Biochemist: The target is a DUF5348 domain-containing protein from Bacillales.

Target sequence: MREGIMAFDEVEQVWRIKIGRESFETFTGMNLEIGILNRYYAACFETDYGDWFITLEDDVDFSLRLVEEYRVRISENELIPAFDLPF

Starting binder: QSPLEKKIISIQKFATIIQTDIADIREEAEKSPSGEVLSPETERQIDQFYYILFDEFSKIDKMAKALQ

The predicted pose of the binder on its target:
């Protein structure tokens, strides 16, 4: 698993994952681990009509805040490189 | 168990785990020479956790109102 920061890209209106200098896509149903204080939790990234949510195990879920950065760990097979459009 | 009861139990378990971690962090800070001064990043992560709880309580409130 690779460690990174998940943050909202205001220009592209999507969440992106930064690992070092690399940028990666997020997508609905993406499996990841999310850092909450001292622990990482198995989680799923979900979208619903312009809202973004993290679903944890055991019926805990929460809306992502656009101004927050979230610590994440991503399996290599979930990583899809992100390419910003020039316009 | 009802969907509401299941949600409450899940959130209580989640909250208990994190609040125990917060208590441990504060206890360790009290042992340091500088006292109980937490780093700005640690404070940010604690605030982030409490915002998650706020969001979950809002959903519990909606579920409870739907039962009325």
């Amino acid at each position: 698993m690779r460690e990174g920061i998940m943050a909202f890209d205001e220009v592209e209106q999507v969440w992106r994952i930064k690992i070092g200098r690399e940028s990666f896509e997020t997508f609905t149903g993406m499996n990841l681990e999310i850092g909450i204080l001292n622990r990482y939790y198995a989680a799923c990234f979900e979208t619903d009509y312009g809202d973004w949510f993290i679903t944890l195990e055991d019926d805990v879920d929460f809306s992502l805040r656009l101004v927050e950065e979230y610590r994440v760990r991503i399996s290599e097979n979930e990583l899809i490189p992100a390419f910003d459009l020039p316009f | 168990q009802s969907p509401l009861e299941k949600k409450i139990i899940s959130i209580q378990k989640f909250a208990t785990i994190i609040q125990t971690d917060i208590a441990d962090i504060r206890e360790e800070a009290e042992k340091s020479p500088s006292g109980e001064v937490l780093s700005p990043e640690t404070e940010r992560q604690i605030d982030q956790f409490y915002y998650i709880l706020f969001d979950e309580f809002s959903k519990i409130d909606k579920m409870a109102k739907a039962l009325q």

Structural biologist: Every structure and outcome here is computed, and none comes from a binding measurement.

Biochemist: The first trial is I11R, in the binder's first helix. What happens?

Structural biologist: Predicted affinity decreases, so the starting design remains the incumbent. I11 only grazes target V60, and the arginine variant cannot be placed reliably on the target, which leaves no new contacts to interpret.

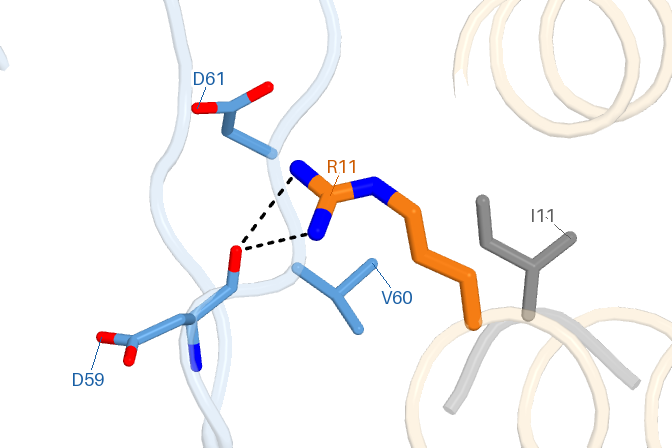
I11R near target D59, V60 and D61, with the old side chain gray, the new one orange and target residues blue. In every panel, a dashed line is a polar contact in that particular model; only those that persist from model to model count as bonds in the text.

Biochemist: What about Q45F, in the second helix?

Structural biologist: It is a far poorer predicted binder and is dropped. Q45 rests against target L37 and hydrogen-bonds to target R71. A phenyl ring cannot make that bond, which may contribute, but the modelled complex is too uncertain to show where the ring goes.

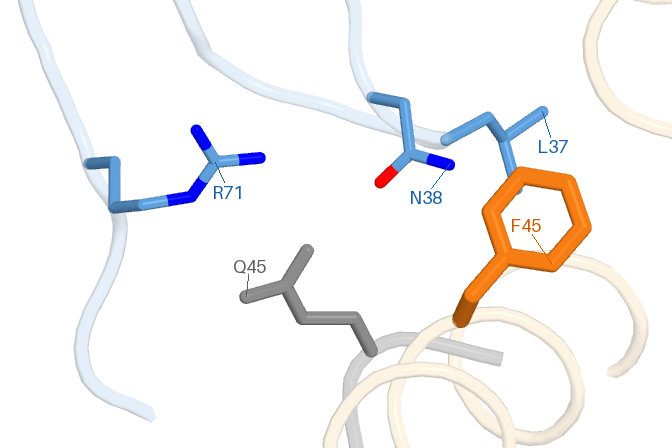
Q45F with target L37, N38 and R71.

Biochemist: How does S10Y fare, in the first helix?

Structural biologist: Predicted affinity decreases, and serine stays. S10 lies against target D58 and hydrogen-bonds to its backbone. Tyrosine keeps the contact without the bond, probably because its hydroxyl reaches too far, and binder I18 also loses its packing against target L37.

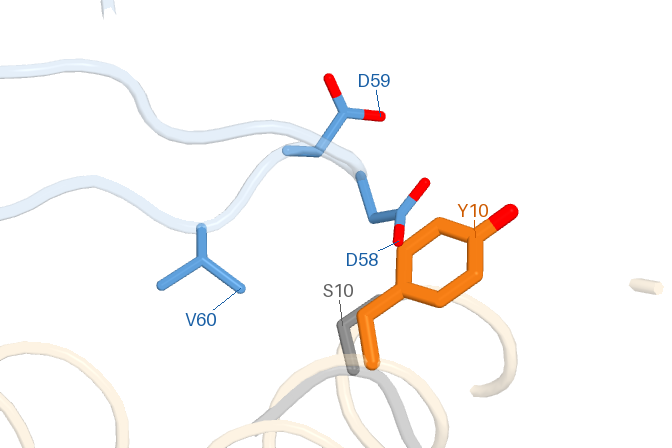
S10Y beside target D58, D59 and V60.

Biochemist: And E56I, in the second helix?

Structural biologist: Predicted affinity increases greatly, making this the new incumbent. E56 touches target V60 and D61 and hydrogen-bonds to the D61 backbone, but it also puts a negative charge beside that aspartate. Isoleucine instead packs against target V60 and F62, and binder I11 settles against V60 too.

Relieving the repulsion and giving those nonpolar residues a nonpolar partner probably both help. They appear to outweigh several losses, including the salt bridge from binder K7 to target D61.

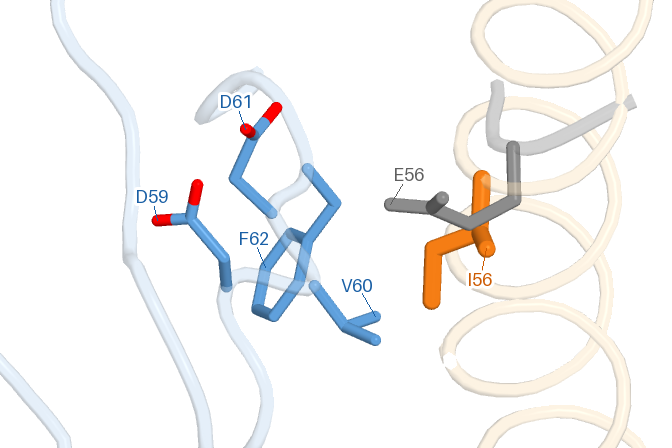
E56I among target D59, V60, D61 and F62.

Biochemist: With E56I in place, what does I11R do?

Structural biologist: It gives a poorer predicted binder than the incumbent, so it is not kept. Arginine preserves the isoleucine's contact with target V60, adding a hydrogen bond to the target D59 backbone and a salt bridge with target D61. Meanwhile, binder K7 loses its own bond to that backbone, and binder S10 its bond to target D58. The new interactions may partly just replace those of the neighbours.

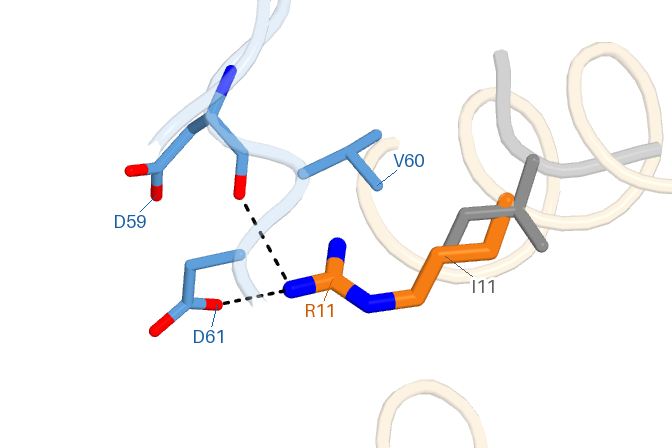
I11R alongside target D59, V60 and D61.

Biochemist: And S10Y on this background?

Structural biologist: Predicted affinity is about the same, and the incumbent stands. The serine's hydrogen bond and packing with target D58 give way to tyrosine contacts with target L56, E57 and V60. The ring's broader surface plausibly compensates for the bond here, whereas in the starting design it reaches only D58.

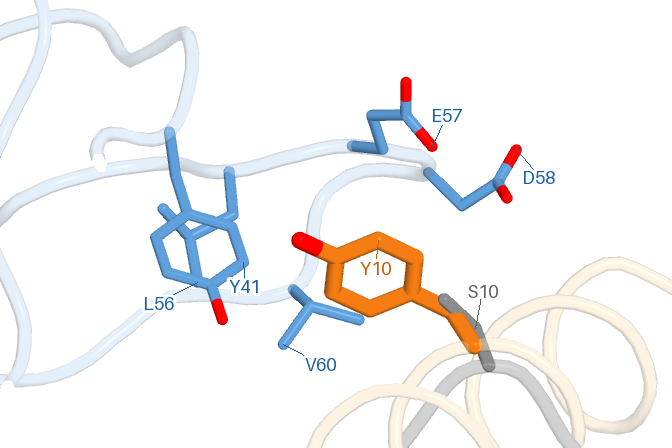
S10Y with target Y41, L56, E57, D58 and V60.

Biochemist: What comes of Q45D?

Structural biologist: Predicted affinity decreases, so glutamine is retained. Q45 hydrogen-bonds to target R71 and lies against it, while aspartate merely brushes target L37. One might expect a salt bridge with R71, but none appears, perhaps because the side chain is too short. Binder R44 also loses its links to target E68 and E69.

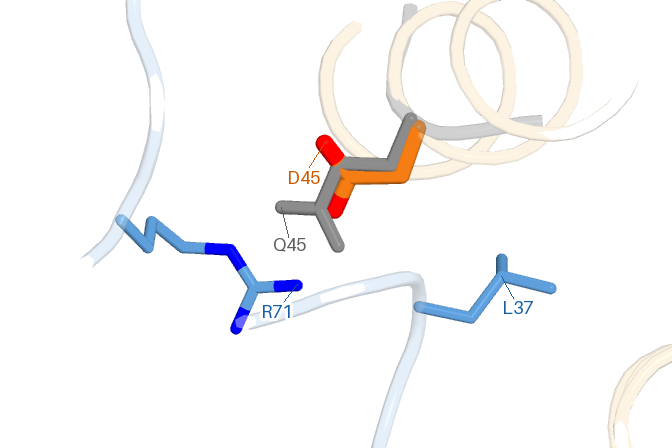
Q45D near target L37 and R71.

Biochemist: Back in the first helix, how does D21T do?

Structural biologist: That variant is a poorer predicted binder and is set aside. D21 forms a salt bridge with target R39, whereas threonine packs against target L37 and N38. A neutral side chain cannot replace the charge pairing, and the added packing apparently falls short of making up for it.

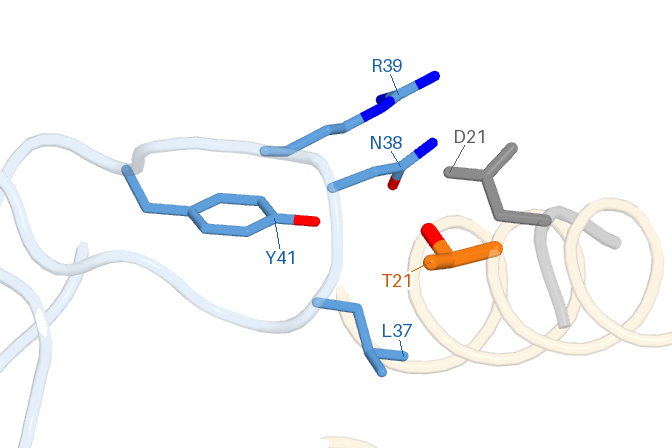
D21T among target L37, N38, R39 and Y41.

Biochemist: What is the effect of I52F, in the second helix?

Structural biologist: Predicted affinity decreases sharply, and isoleucine stays. I52 sits against target I36 and F62. Phenylalanine keeps these partners and also reaches target Y70, but binder I18 comes away from target L37, and binder D55 from target F62. My inference is that the ring is too bulky for this spot and disturbs the fit around it.

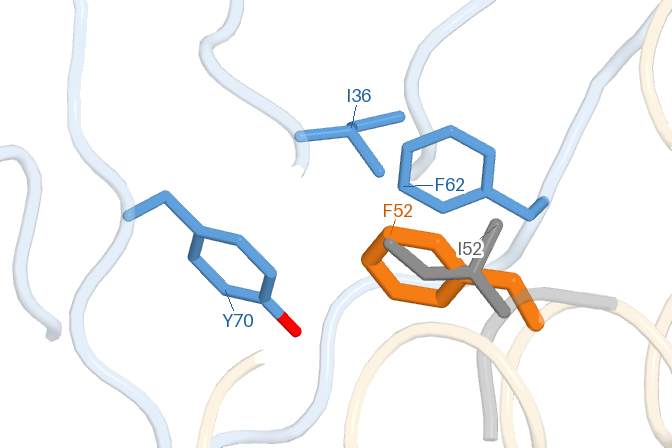
I52F with target I36, F62 and Y70.

Biochemist: And F49A, about a turn earlier in that helix?

Structural biologist: This is a better predicted binder, so the incumbent becomes F49A/E56I. F49 contacts target I36 and L37, and alanine keeps only L37. However, binder D21 and I25 now pack against L37, and binder Q48 against target E68. Removing the ring may let the surrounding residues settle closer. There are losses too: binder Q45 lets go of target R71, and binder I18 of target Y41.

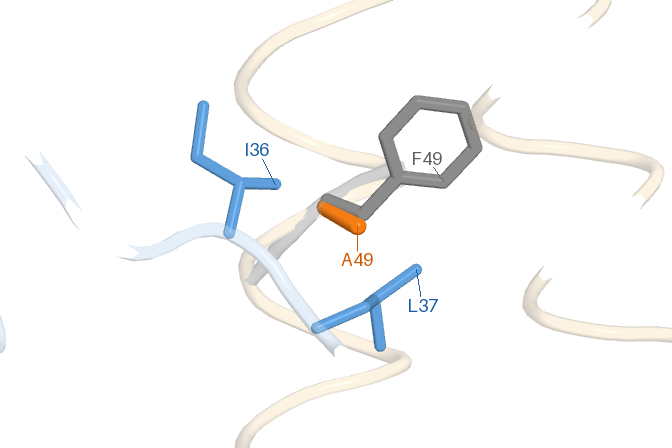
F49A beside target I36 and L37.

Biochemist: Does Y51N, also in the second helix, change anything?

Structural biologist: Predicted affinity holds roughly steady, and the mutation is not carried forward. Tyrosine and asparagine each lie against target R65, which suggests that this contact does not need an aromatic ring.

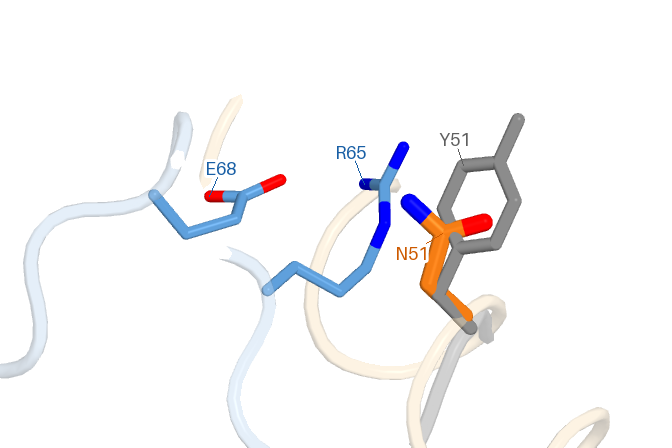
Y51N near target R65 and E68.

Biochemist: What about I52P?

Structural biologist: It makes a much poorer predicted binder and is discarded. Proline still touches target F62 but loses the isoleucine's contact with target I36, while binder I18 and D21 part from target L37. Proline lacks the backbone NH used in helical hydrogen bonding, so distortion may add to the lost packing. Together with I52F, this points to a site that is particular about shape.

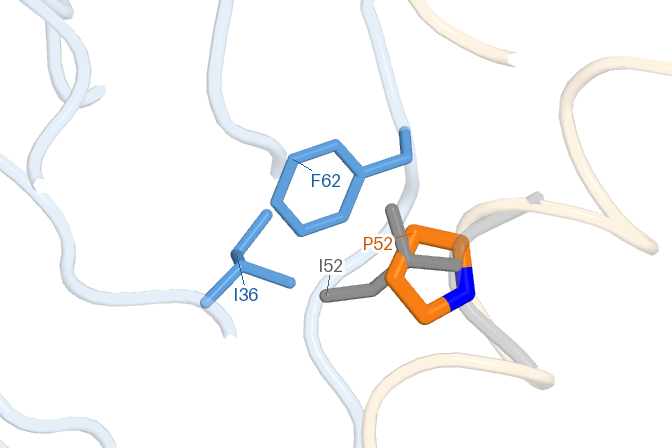
I52P with target I36 and F62.

Biochemist: How does Q45S compare with the incumbent?

Structural biologist: The two are about level in predicted affinity, so the incumbent stays. Since F49A, binder Q45 only skims target L37 and R71, and serine just skims L37, so there is probably little left to lose. Binder R44 again loses its links to target E68 and E69, this time without evident cost, which makes them a doubtful explanation for the Q45D result.

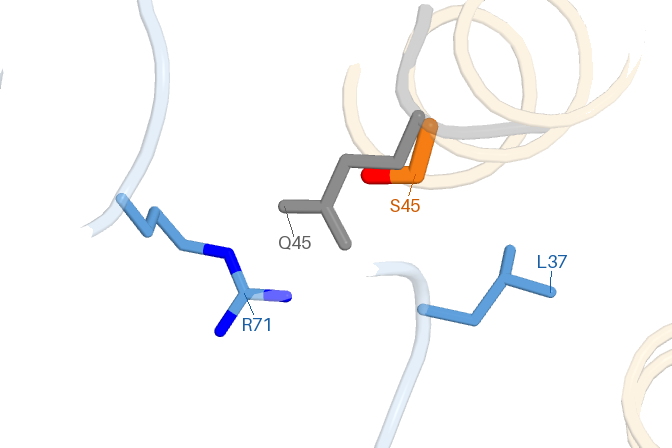
Q45S alongside target L37 and R71.

Biochemist: What does D55N do, further along the second helix?

Structural biologist: Predicted affinity decreases, and aspartate is kept. Either side chain packs against target F62, but only aspartate hydrogen-bonds to the backbone of target S63. A carboxylate is a strong acceptor for a backbone NH, and the amide may be an inadequate substitute. Binder Y51 picks up a bond to that backbone, but binder F14 loses contact with target I36, so the cost may be spread more widely.

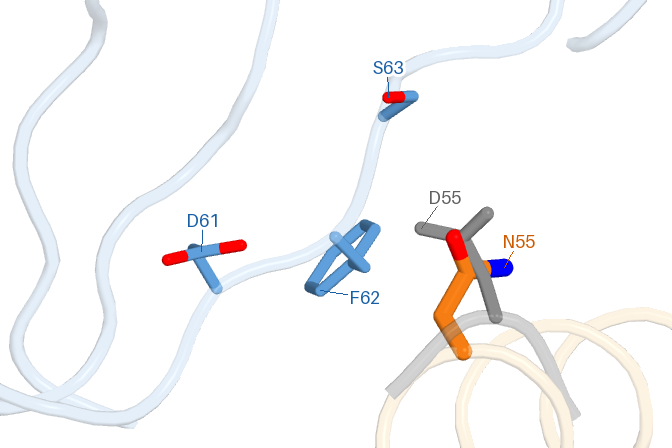
D55N beside target D61, F62 and S63.

Biochemist: And I17V, in the first helix?

Structural biologist: Predicted affinity is essentially unchanged, as is the incumbent. Valine rests against target R39 just as isoleucine does, so the extra carbon seems dispensable.

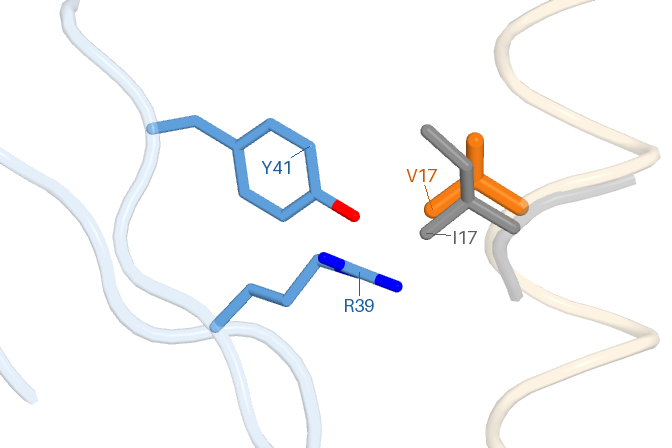
I17V near target R39 and Y41.

Biochemist: What happens with Q45K?

Structural biologist: It is a comparable predicted binder and is not adopted. Where glutamine hardly reaches target R71, lysine packs against it, but brings a positive charge close to another. The packing and repulsion may offset each other, or the position may simply matter little on this background.

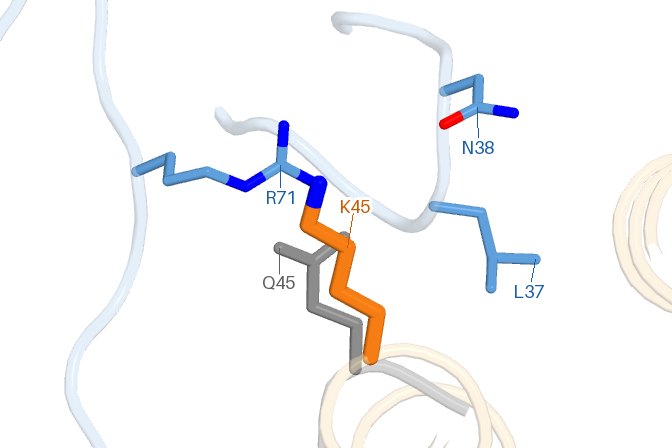
Q45K with target L37, N38 and R71.

Biochemist: How does I11R fare on top of F49A/E56I?

Structural biologist: Predicted affinity increases, and the mutation joins the incumbent. I11 touches only target V60. Arginine keeps that contact, hydrogen-bonds to the target D59 backbone and forms a salt bridge with target D61. Its aliphatic stem and charged tip plausibly suit a valine flanked by acids.

Yet it makes the same contacts on E56I alone, where predicted affinity decreases, so they do not explain the reversal. The backgrounds differ only by F49A, which may subtly change how the binder sits.

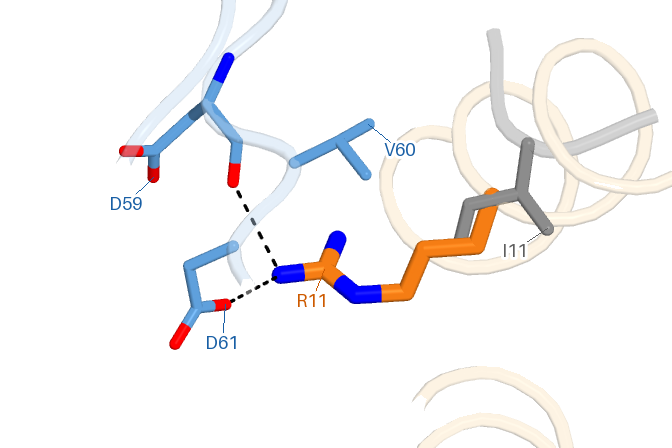
I11R with target D59, V60 and D61.

Biochemist: And R44N, in the second helix?

Structural biologist: Predicted affinity hardly moves, so arginine remains. R44 forms a salt bridge with target E68 and a hydrogen bond to the target E69 backbone, but lies near the like charge of target R71. Asparagine makes no lasting contact with the target. Losing attraction and repulsion together may roughly balance.

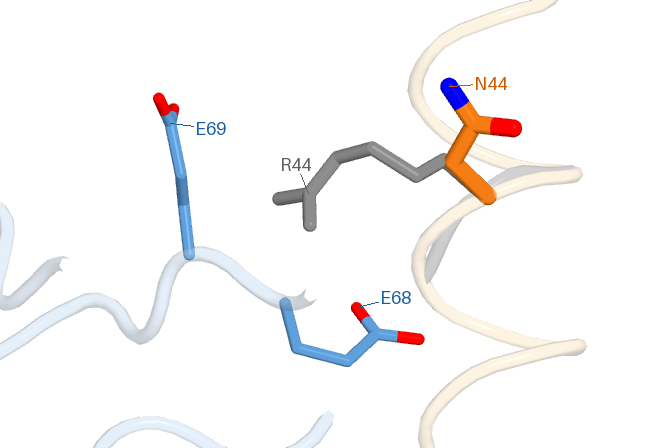
R44N near target E68 and E69.

Biochemist: Which design is best overall?

Structural biologist: I11R/F49A/E56I, a far better predicted binder than the start, with a confidently modelled interface.

Its sequence is: QSPLEKKIISRQKFATIIQTDIADIREEAEKSPSGEVLSPETERQIDQAYYILFDIFSKIDKMAKALQ

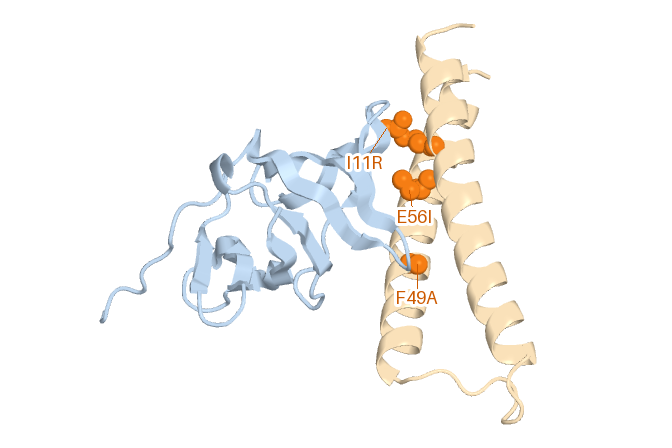
The whole final complex, with the target pale blue, the binder pale orange and the side chains of I11R/F49A/E56I as orange spheres.

Biochemist: So what does this target want from a binder?

Structural biologist: The predictions favor a closely fitted nonpolar centre. Binder F14 lies against target I36, Y41, L56 and V60, with binder I18 on I36 and I25 on target L37, though no trial varies those positions. Binder position 52 does best with isoleucine against target I36 and F62. Position 49 prefers a small alanine to phenylalanine, and position 56 strongly prefers isoleucine to glutamate. I56 is not among the final design's steady contacts, so removing the acid may be its main contribution.

Around that centre, they favor matched polar partners: aspartate at binder 21 for target R39, aspartate at 55 for the target S63 backbone, and arginine at 11 for target D59 and D61, though only once F49A accompanies E56I. Binder K59 also pairs with target D61, and binder Q48 hydrogen-bonds to target E68 and E69, but neither is tested. Binder positions 17, 44 and 51 tolerate the substitutions tried, as does 45 after F49A.

What they disfavor is an acid beside target D61, phenylalanine or proline at binder 52, and the neutral replacements tried at 21 and 55. Phenylalanine and aspartate at 45 also lower predicted affinity where tried, and tyrosine at 10 offers no gain. Because one mutation can change the value of another, each is best judged in the design that will carry it.